Mutational series of an antibody Fv against a DUF951 domain-containing protein

The site considered on this DUF951 domain-containing protein posed a mixed chemical problem: flexible lysine and arginine side chains lay close to acidic residues, nonpolar groups and exposed loop backbone, and a binder had to accommodate them all. Structures and outcomes alike were computed rather than measured, with each effect reflecting how a predicted interface was rated.

Target sequence: MPLKLNVGDIVVLKKSHPCGGNEFEIKRVGMDFRIKCIKCGKELWIDRVNLEKRVRKVMQAEGGEEKA

Starting Fv: VH: QVQLVQSGAEVKKPGASVKVSCKAFGYDLIDDYIHWVRQAPGQGLEWVGWIDPEDGETKYAQKFQGRVTMTRDTSISTAYMELSRLRSDDTAVYYCARETSNVQGMALDVWGQGTMVTVSS VL: DIQMTQSPSSVSASVGDRVTIACRASQDIDDQLNWYQQRPGKAPQLLIYAADTLQSGVPSRFSGSGSGTDFTLTINSLQPEDFATYYCQQDNNDIYTFGGGTKLEIK

Co-folded model of the target and the binder:
């Protein structure tokens, strides 16, 4: 079942950015995602299939639901 | 410091099964996917599949679907690959490898030493 | 599945030479391309990930380039320890496909 991921959501991934952060803001949604590391602000692309398999938690922007 | 250590070489007859173990040291097994990759003598690398040690979810290359089973026992930090109905062209070195914890890729950054599986009558 | 084609299948070169190895994907894989070195009798070792990023501890004489479908590994000023087999590998869409390998031999 595909995850519902929206621009502005924060995902906690099984993976970390080299700076050590593992929380990422979704900046673009589509076949690929643009995500931004919360700790250092760097942005990167990751494909949907790989992202969805490695999400630990989704924190929706303002009043959103979490995946636990 | 991070290390994957595999079980020893195996000699099997056609039709048998083999189960290879891969023990993780220096990190928590549940943190990263474990992949299995094989290499027949004198040949290139061939991806077999992965397991997510956290929940046991697996994905196998189509060629191995129905003959391979990947499992793990997190209490002893060990992943397993079992290949059934062996035939002579399954003779290969079987590697386990850890998927990087780096978000910038799904590369295999730590490899076990390999386990030679020989299938002969 | 995405097919990965490596060329050449082998190359002979001398210490100090510059060597270039090519890898082509059958479809666009963005920068999701990794390079591995395998010395005889040893497990592969990761050299480059995300097309152009060196793994920690890899000498700067190794470099990667490319995006989309065409990728290159370059070794500047070959050293004796660089004579090995090199594999590219894509990791797009949670499918892992290796190229056929390029054997680098001492001339």
């Amino acid at each position: 079942m595909p995850l519902k991921l929206n621009v502005g959501d924060i995902v906690v991934l099984k993976k970390s950015h080299p700076c050590g952060g593992n929380e990422f803001e979704i900046k673009r949604v589509g076949m690929d995602f643009r995500i931004k590391c919360i700790k250092c602000g760097k942005e990167l692309w990751i494909d949907r299939v790989n992202l969805e398999k490695r999400v630990r938690k989704v924190m929706q922007a303002e009043g959103g639901e979490e995946k636990a | 410091q991070v290390q994957l250590v595999q079980s020893g070489a195996e000699v099997k007859k056609p039709g048998a099964s083999v189960k290879v173990s891969c023990k993780a040291f220096g990190y928590d097994l549940i943190d990263d996917y474990i992949h299995w990759v094989r290499q027949a003598p004198g040949q290139g690398l061939e991806w077999v599949g992965w397991i997510d040690p956290e929940d046991g979810e697996t994905k196998y290359a189509q060629k191995f679907q129905g003959r391979v089973t990947m499992t793990r026992d997190t209490s002893i930090s060990t992943a397993y690959m079992e290949l059934s109905r062996l035939r002579s062209d399954d003779t290969a070195v079987y590697y386990c490898a850890r998927e990087t914890s780096n978000v910038q890729g799904m590369a295999l950054d730590v490899w076990g030493q390999g386990t030679m599986v020989t299938v002969s009558s | 599945d995405i097919q990965m084609t490596q060329s050449p299948s082998s190359v002979s070169a001398s210490v100090g030479d510059r060597v270039t190895i090519a890898c082509r994907a059958s479809q666009d894989i963005d920068d999701q391309l990794n390079w591995y070195q395998q010395r005889p009798g040893k497990a592969p070792q990761l050299l480059i990930y995300a097309a152009d990023t060196l793994q920690s501890g890899v000498p700067s004489r190794f470099s990667g380039s490319g995006s989309g479908t065409d990728f290159t590994l370059t070794i500047n000023s070959l050293q004796p320890e660089d004579f090995a087999t090199y594999y590219c590998q894509q990791d797009n869409n949670d499918i892992y496909t290796f190229g056929g390998g390029t054997k680098l031999e001492i001339k």

Residues were numbered sequentially along each chain, without an antibody numbering scheme. Binder residues are marked VH or VL, and unmarked residues belong to the target. Each variant was made from the running best, initially the starting Fv, and compared with it.

VH D52Q + VH V103N altered an aspartate salt-bridged to Lys14 and a CDR-H3 valine that lay against Lys15, Ser16, His17, Phe24 and Leu44 while sharing a backbone hydrogen bond with Ser16. The variant scored far below the starting Fv. It could not be placed reliably on the target. Losing a charge pair and putting an amide on a partly nonpolar patch were both plausible costs.

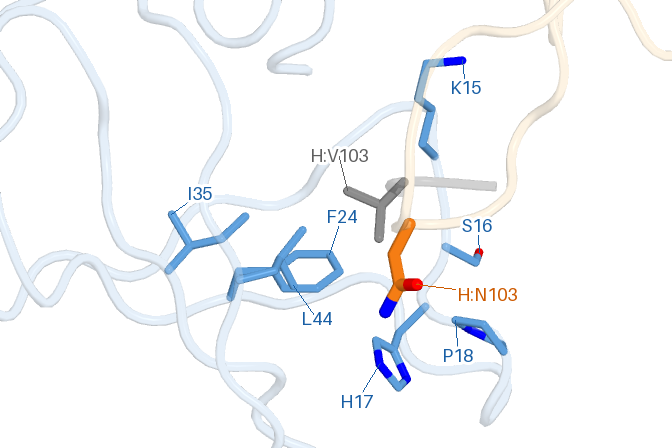
VH V103N overlaid on the earlier pose near Lys15, Phe24 and Leu44, with the old side chain gray, the new one orange and target residues blue. In every panel, a dashed line is a polar contact in that particular model; the text counts only contacts that most of the models share.

VH S101R replaced a serine whose backbone was hydrogen-bonded to that of Ser16. The calculation disfavored the mutation and left the binding geometry uncertain. A long, positive side chain may have been hard to accommodate so close to Lys15.

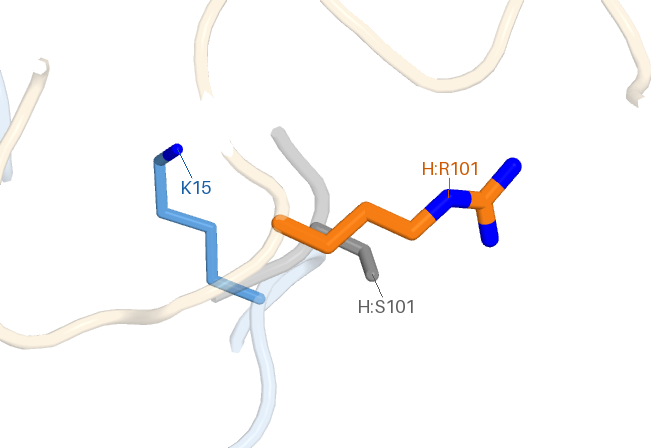
VH S101R beside target Lys15.

In VH Y33E + VL D30M, the outgoing tyrosine had rested on Arg54 and hydrogen-bonded to the Lys53 backbone, while the aspartate had faced the like charge of target Asp32. The modelled interface improved greatly, and this variant became the running best. VH Glu33 formed salt bridges with Lys14, Lys15, Lys53 and Arg54, and VL Met30 lay against Asp32, Trp45 and Asp47. Matching the basic cluster and relieving an acidic repulsion could each have contributed.

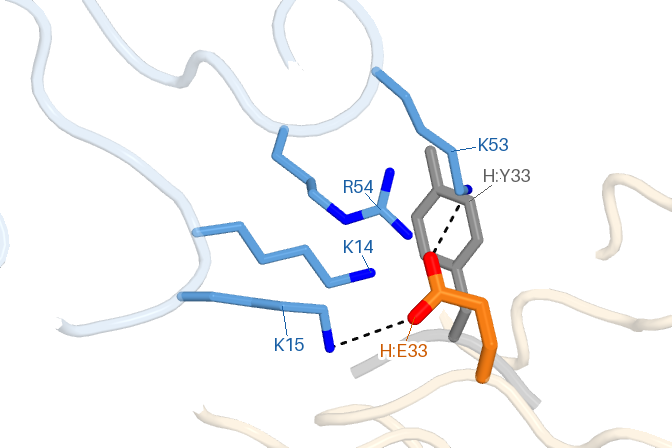
VH Y33E among target Lys14, Lys15, Lys53 and Arg54.

VH D31F + VH E54T replaced an aspartate that now only grazed Lys14 and a glutamate paired with Lys14 and Arg56. The variant came out behind in the prediction. VH Phe31 hardly reached Lys15, VH Thr54 had no consistent partner, and VH Glu33 lost its bridge to Lys14. Withdrawing negative charge from this basic surface was the likely cost.

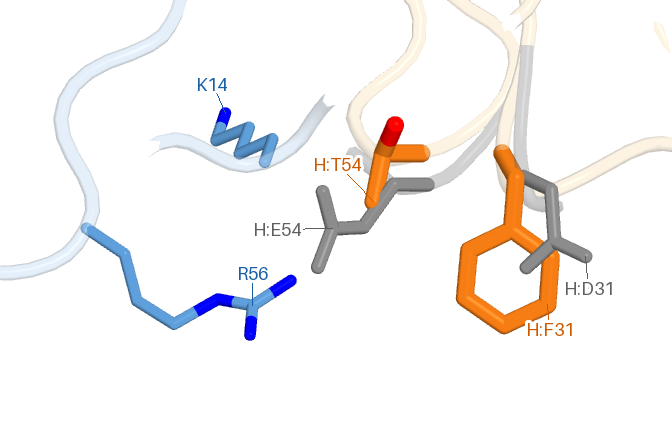
VH D31F + VH E54T with target Lys14 and Arg56.

VH D52N + VL D31R changed two aspartates, the first bridged to Lys14 and Lys53 and the second in marginal contact with Trp45. The result was a predicted loss. VH Asn52 only brushed Lys14, VL Arg31 found no stable contact, and neighboring salt bridges shifted from Arg54 toward Lys53. Since asparagine nearly matches aspartate in shape, the missing charge was a reasonable explanation, though the VL mutation may have contributed.

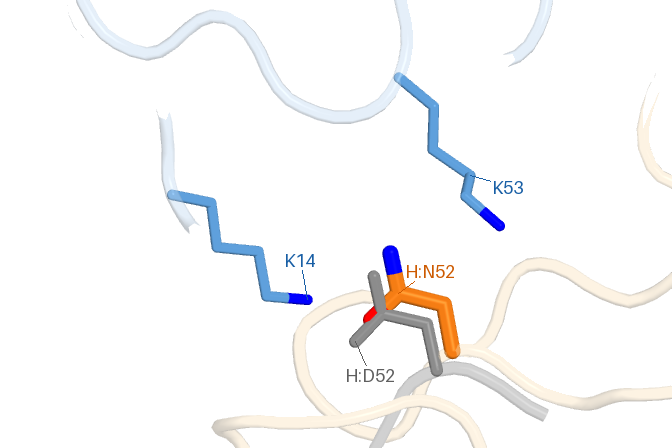
VH D52N with target Lys14 and Lys53.

VH E99W + VL D94E involved a glutamate bridged to Lys15 and Arg54 and an aspartate that touched Asn50 and also paired with Arg54. The modelled interface deteriorated sharply, and no dependable complex emerged. Replacing a carboxylate with a bulky indole seemed more disruptive than lengthening an acid, but this pair did not separate the two.

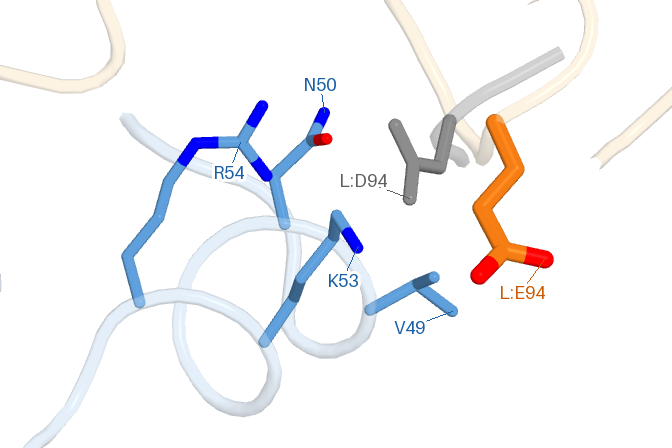
VL D94E near target Val49, Asn50, Lys53 and Arg54.

VH E33D + VH S101N shortened the glutamate that reached Lys14, Lys15, Lys53 and Arg54 and replaced the serine bonded to the Ser16 backbone. The pair came out ahead in the prediction, and both mutations were carried forward. VH Asp33 bridged only to Lys53, VH Asn101 kept the backbone bond, and VH Asp32 lost a bridge to Lys15. These contacts did not explain the gain.

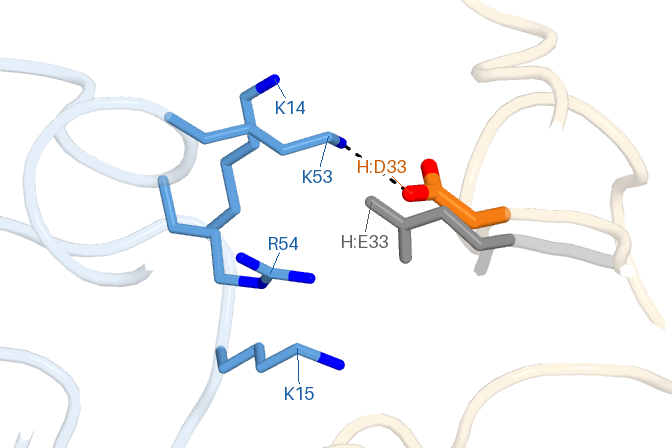
VH E33D with target Lys14, Lys15, Lys53 and Arg54.

VH M106N + VL N92H exchanged a methionine nestled among Lys15, Ile46, Asn50 and Arg54 and an asparagine at the fringe of Asp47 and Asn50. The variant scored about level with the running best and was not adopted. VH Asn106 hydrogen-bonded to Lys15, Asn50 and Arg54, VL His92 rested on Asp47, and VL Asp94 lost its bridge to Arg54. The new contacts may have roughly offset those given up.

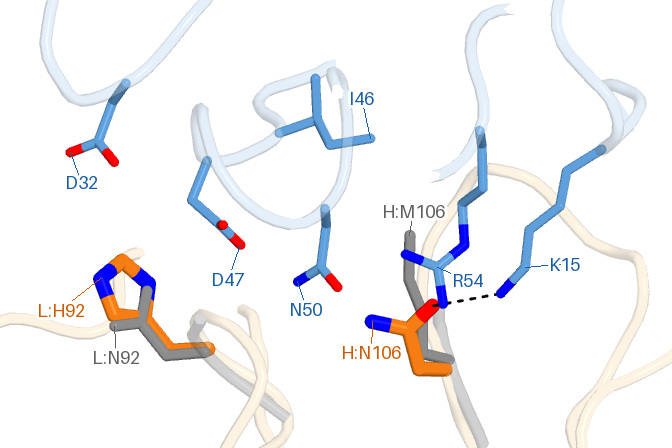
VH M106N + VL N92H with target Lys15, Ile46, Asp47, Asn50 and Arg54.

VH M106N + VL Q32Y combined the same methionine substitution with replacement of a glutamine hydrogen-bonded to Asp47. This combination was disfavored by the calculation. VH Asn106 made the same hydrogen bonds, and VL Tyr32 bonded to both the side chain and backbone of Asp47. However, VL Met30 left Trp45 and VH Asp52 lost its bridge to Lys53, suggesting that the ring was accommodated at the expense of other contacts.

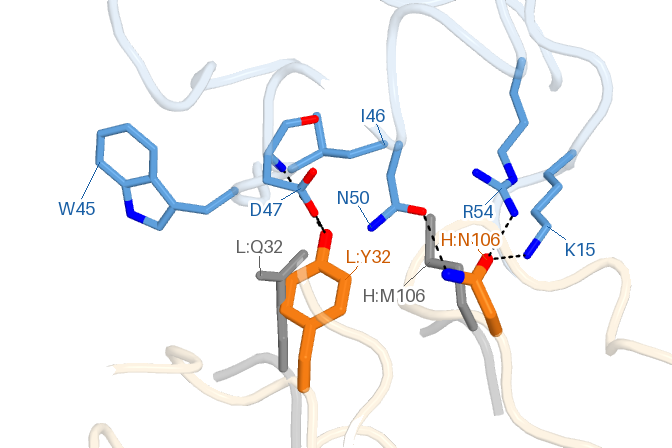
VH M106N + VL Q32Y with target Lys15, Trp45, Asp47, Asn50 and Arg54.

VH V103P changed only the valine that covered Lys15, Ser16, His17, Phe24 and Leu44 and bonded to the Ser16 backbone. It scored below the running best. Proline retained much of the packing but lost Leu44, and the backbone bonds from both VH 101 and VH 103 to Ser16 disappeared. With its constrained ring and no amide hydrogen, proline probably disturbed the pairing of the two loops.

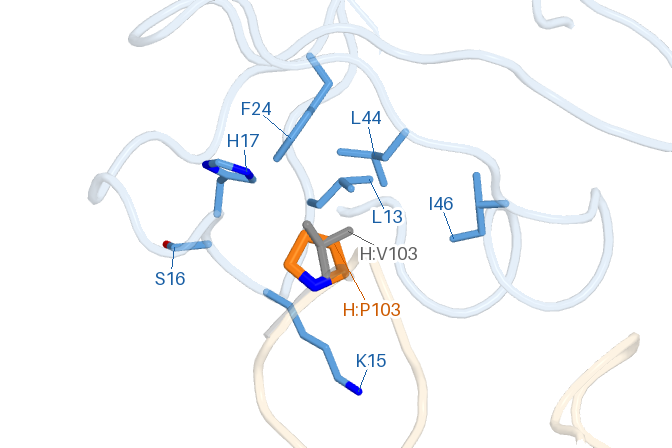
VH V103P with target Lys15, Ser16, His17, Phe24 and Leu44.

VH N101W + VL M30Y put aromatic rings in place of the asparagine bonded to the Ser16 backbone and the methionine lying across Asp32, Trp45 and Asp47. A large predicted loss followed. The placement of the Fv was too uncertain for contacts to be assigned, although crowding at VH 101 would be consistent with the earlier arginine result.

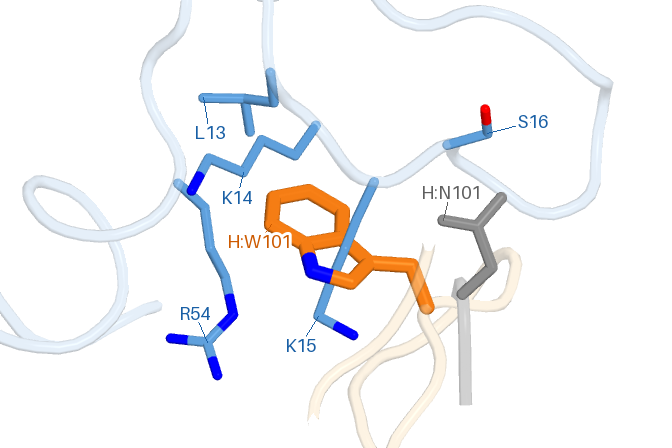
VH N101W overlaid on the earlier pose near target Lys14, Lys15 and Ser16.

VL D91G removed the side chain of a CDR-L3 aspartate that hydrogen-bonded to Asn50 through its backbone. The modelled interface improved, making this the running best. The backbone bond persisted, VL Asn92 settled against Asp47 and VL Asp94 against Val49, and VL Gln32 lost its bond to Asp47. The carboxylate was apparently dispensable, and glycine may have allowed the loop to adjust.

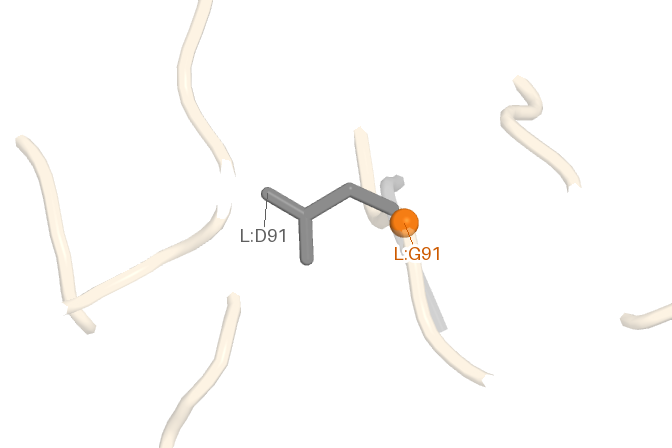
VL D91G, with no target residue near enough to be drawn.

VH E99K + VL G91A reversed the charge of the glutamate paired with Lys15 and Arg54 and added a methyl group to the glycine bonded to Asn50. The variant fell far behind in the prediction, with no well-defined binding mode. Repulsion between the new lysine and those basic residues was a likely cause, though a cost from the alanine could not be excluded.

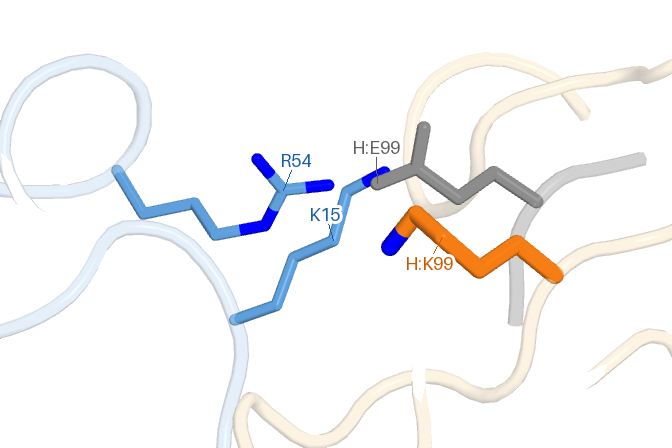
VH E99K with target Lys15 and Arg54.

VH V103Q + VL M30Y replaced the valine then touching Lys15, Ser16, Phe24 and Leu44 and the methionine on Asp32, Trp45 and Asp47. The calculation strongly disfavored the pair. VH Gln103 kept its backbone bond to Ser16 and reached Leu13 but lost Leu44, while VH Asn101 lost its own bond to Ser16. VL Tyr30 retained only Asp32 and Trp45. A longer, polar side chain may have displaced CDR-H3, but the tyrosine's share remained unresolved.

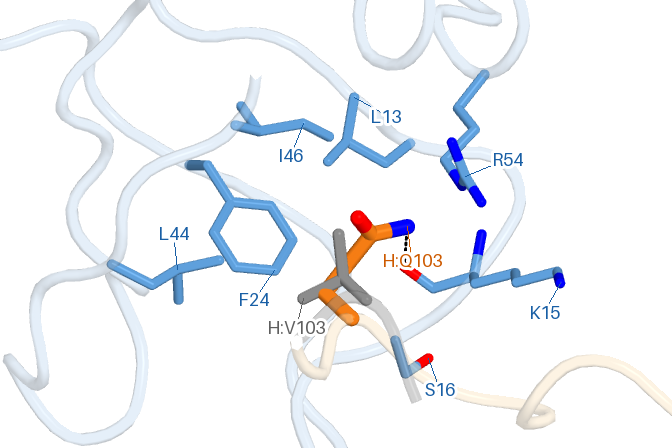
VH V103Q with target Leu13, Lys15, Ser16, Phe24 and Leu44.

VH D52W + VL D94W substituted tryptophan for one aspartate bridged to Lys14 and Lys53 and another that touched Val49 and paired with Arg54. The variant scored far below the running best, and its orientation on the target was unreliable. Lost charge pairing, added bulk or both could have been responsible.

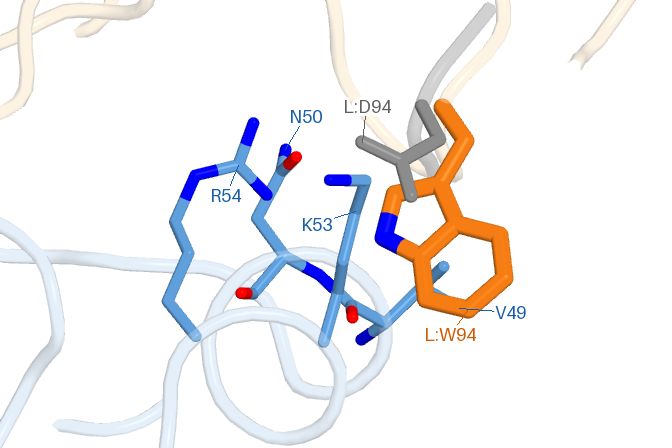
VL D94W overlaid on the earlier pose near target Val49, Asn50, Lys53 and Arg54.

VH N101Y + VL G91H enlarged two residues that used their backbones to bond to Ser16 and Asn50, respectively. The modelled interface deteriorated greatly. VL His91 kept its bond, but VH Tyr101 only skimmed Lys15 and Ser16. Lys15 also lost its packing with VH Glu99 and VH Val103 and its hydrogen bond to VH Thr100. The concentration of losses in CDR-H3 again suggested limited room at VH 101, without ruling out an effect of the histidine.

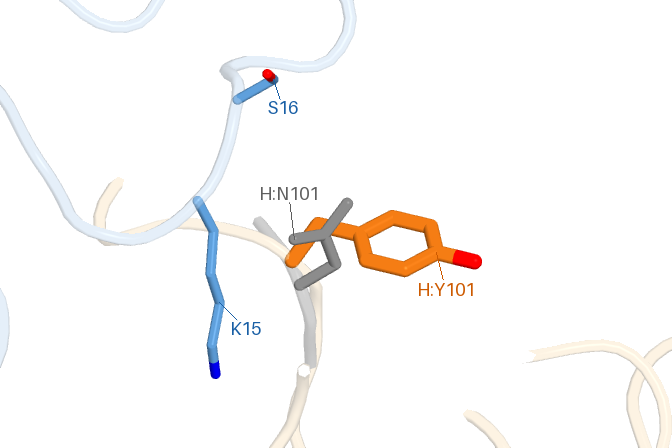
VH N101Y beside target Lys15 and Ser16.

VH E99Y altered only the glutamate that lay along Lys15 and formed salt bridges with it and Arg54. The predicted loss was large, and no trustworthy geometry was obtained. Here the effect belonged to VH 99 alone. Together with the tryptophan and lysine variants, it suggested that this position needed a modestly sized acid between the two positive groups.

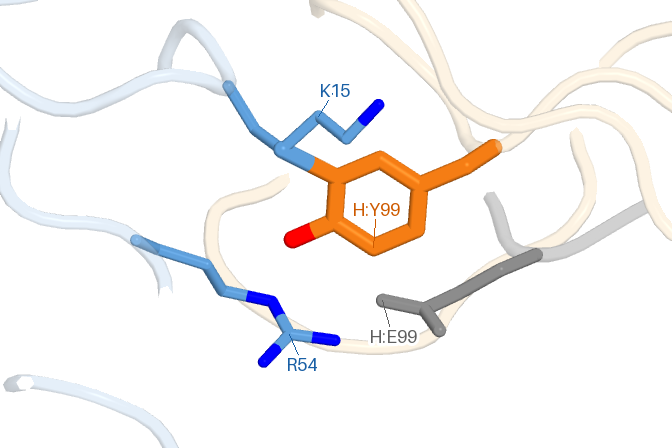
VH E99Y with target Lys15 and Arg54.

VH G105T + VL N93H replaced a glycine that then had no persistent target contact and an asparagine that touched Val49 and bonded to Asp47 through its backbone. The calculation favored the variant, which became the running best. VH Thr105 made a backbone hydrogen bond to Lys15, and VL His93 kept the earlier contacts while adding packing against Asp47. VH Asp33 gained a bridge to Arg54, VH Gln104 moved from Leu44 to His17 and Pro18, and VL Met30 left Asp47. Either mutation may have helped seat the loops.

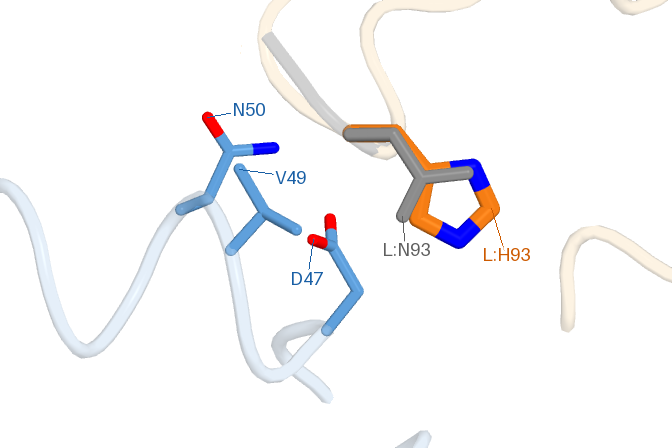
VL N93H with target Asp47, Val49 and Asn50.

This last variant was the best overall, scoring far above the starting Fv with a confidently predicted interface. Relative to the start, it carried VH Y33D + VH S101N + VH G105T + VL D30M + VL D91G + VL N93H.

Final Fv: VH: QVQLVQSGAEVKKPGASVKVSCKAFGYDLIDDDIHWVRQAPGQGLEWVGWIDPEDGETKYAQKFQGRVTMTRDTSISTAYMELSRLRSDDTAVYYCARETNNVQTMALDVWGQGTMVTVSS VL: DIQMTQSPSSVSASVGDRVTIACRASQDIMDQLNWYQQRPGKAPQLLIYAADTLQSGVPSRFSGSGSGTDFTLTINSLQPEDFATYYCQQGNHDIYTFGGGTKLEIK

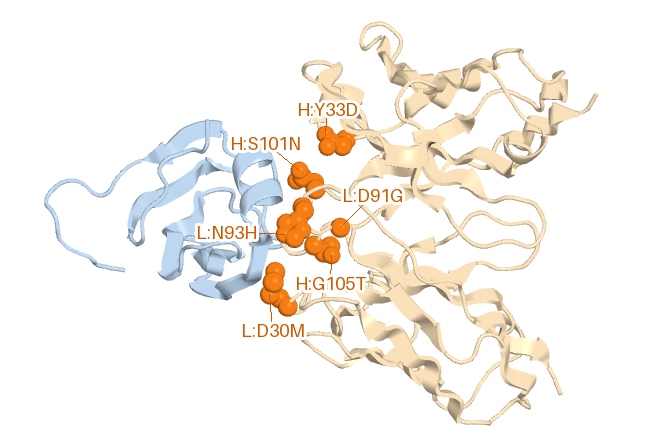
The final complex, with the target pale blue, the binder pale orange and side chains that differ from the start shown as orange spheres.

Taken together, the predictions favored acidic side chains facing Lys14, Lys15, Lys53, Arg54 and Arg56. The evidence was clearest for VH Glu99, while support for aspartate or glutamate at VH 33, and for VH Asp52 and VH Glu54, came from paired mutations. Along the target loop from Lys15 to Pro18, they favored a CDR-H3 able to make backbone hydrogen bonds, with a small polar residue at VH 101 and a compact nonpolar valine at VH 103 against Phe24 and Leu44. VH Thr105 and VH Met106 completed this surface, although asparagine at VH 106 was tolerated in one pairing.

On the side bearing Asp32, Trp45, Asp47 and Asn50, the favored designs had methionine at VL 30 and glycine at VL 91 in place of acids, along with VL His93 and an unchanged VL Asp94. Additional salt bridges or hydrogen bonds did not by themselves ensure a predicted gain. The predictions argued against removing the VH acids that face the basic cluster, placing large side chains at VH 101, or exchanging VH Val103 for proline or, on paired evidence, a polar amide.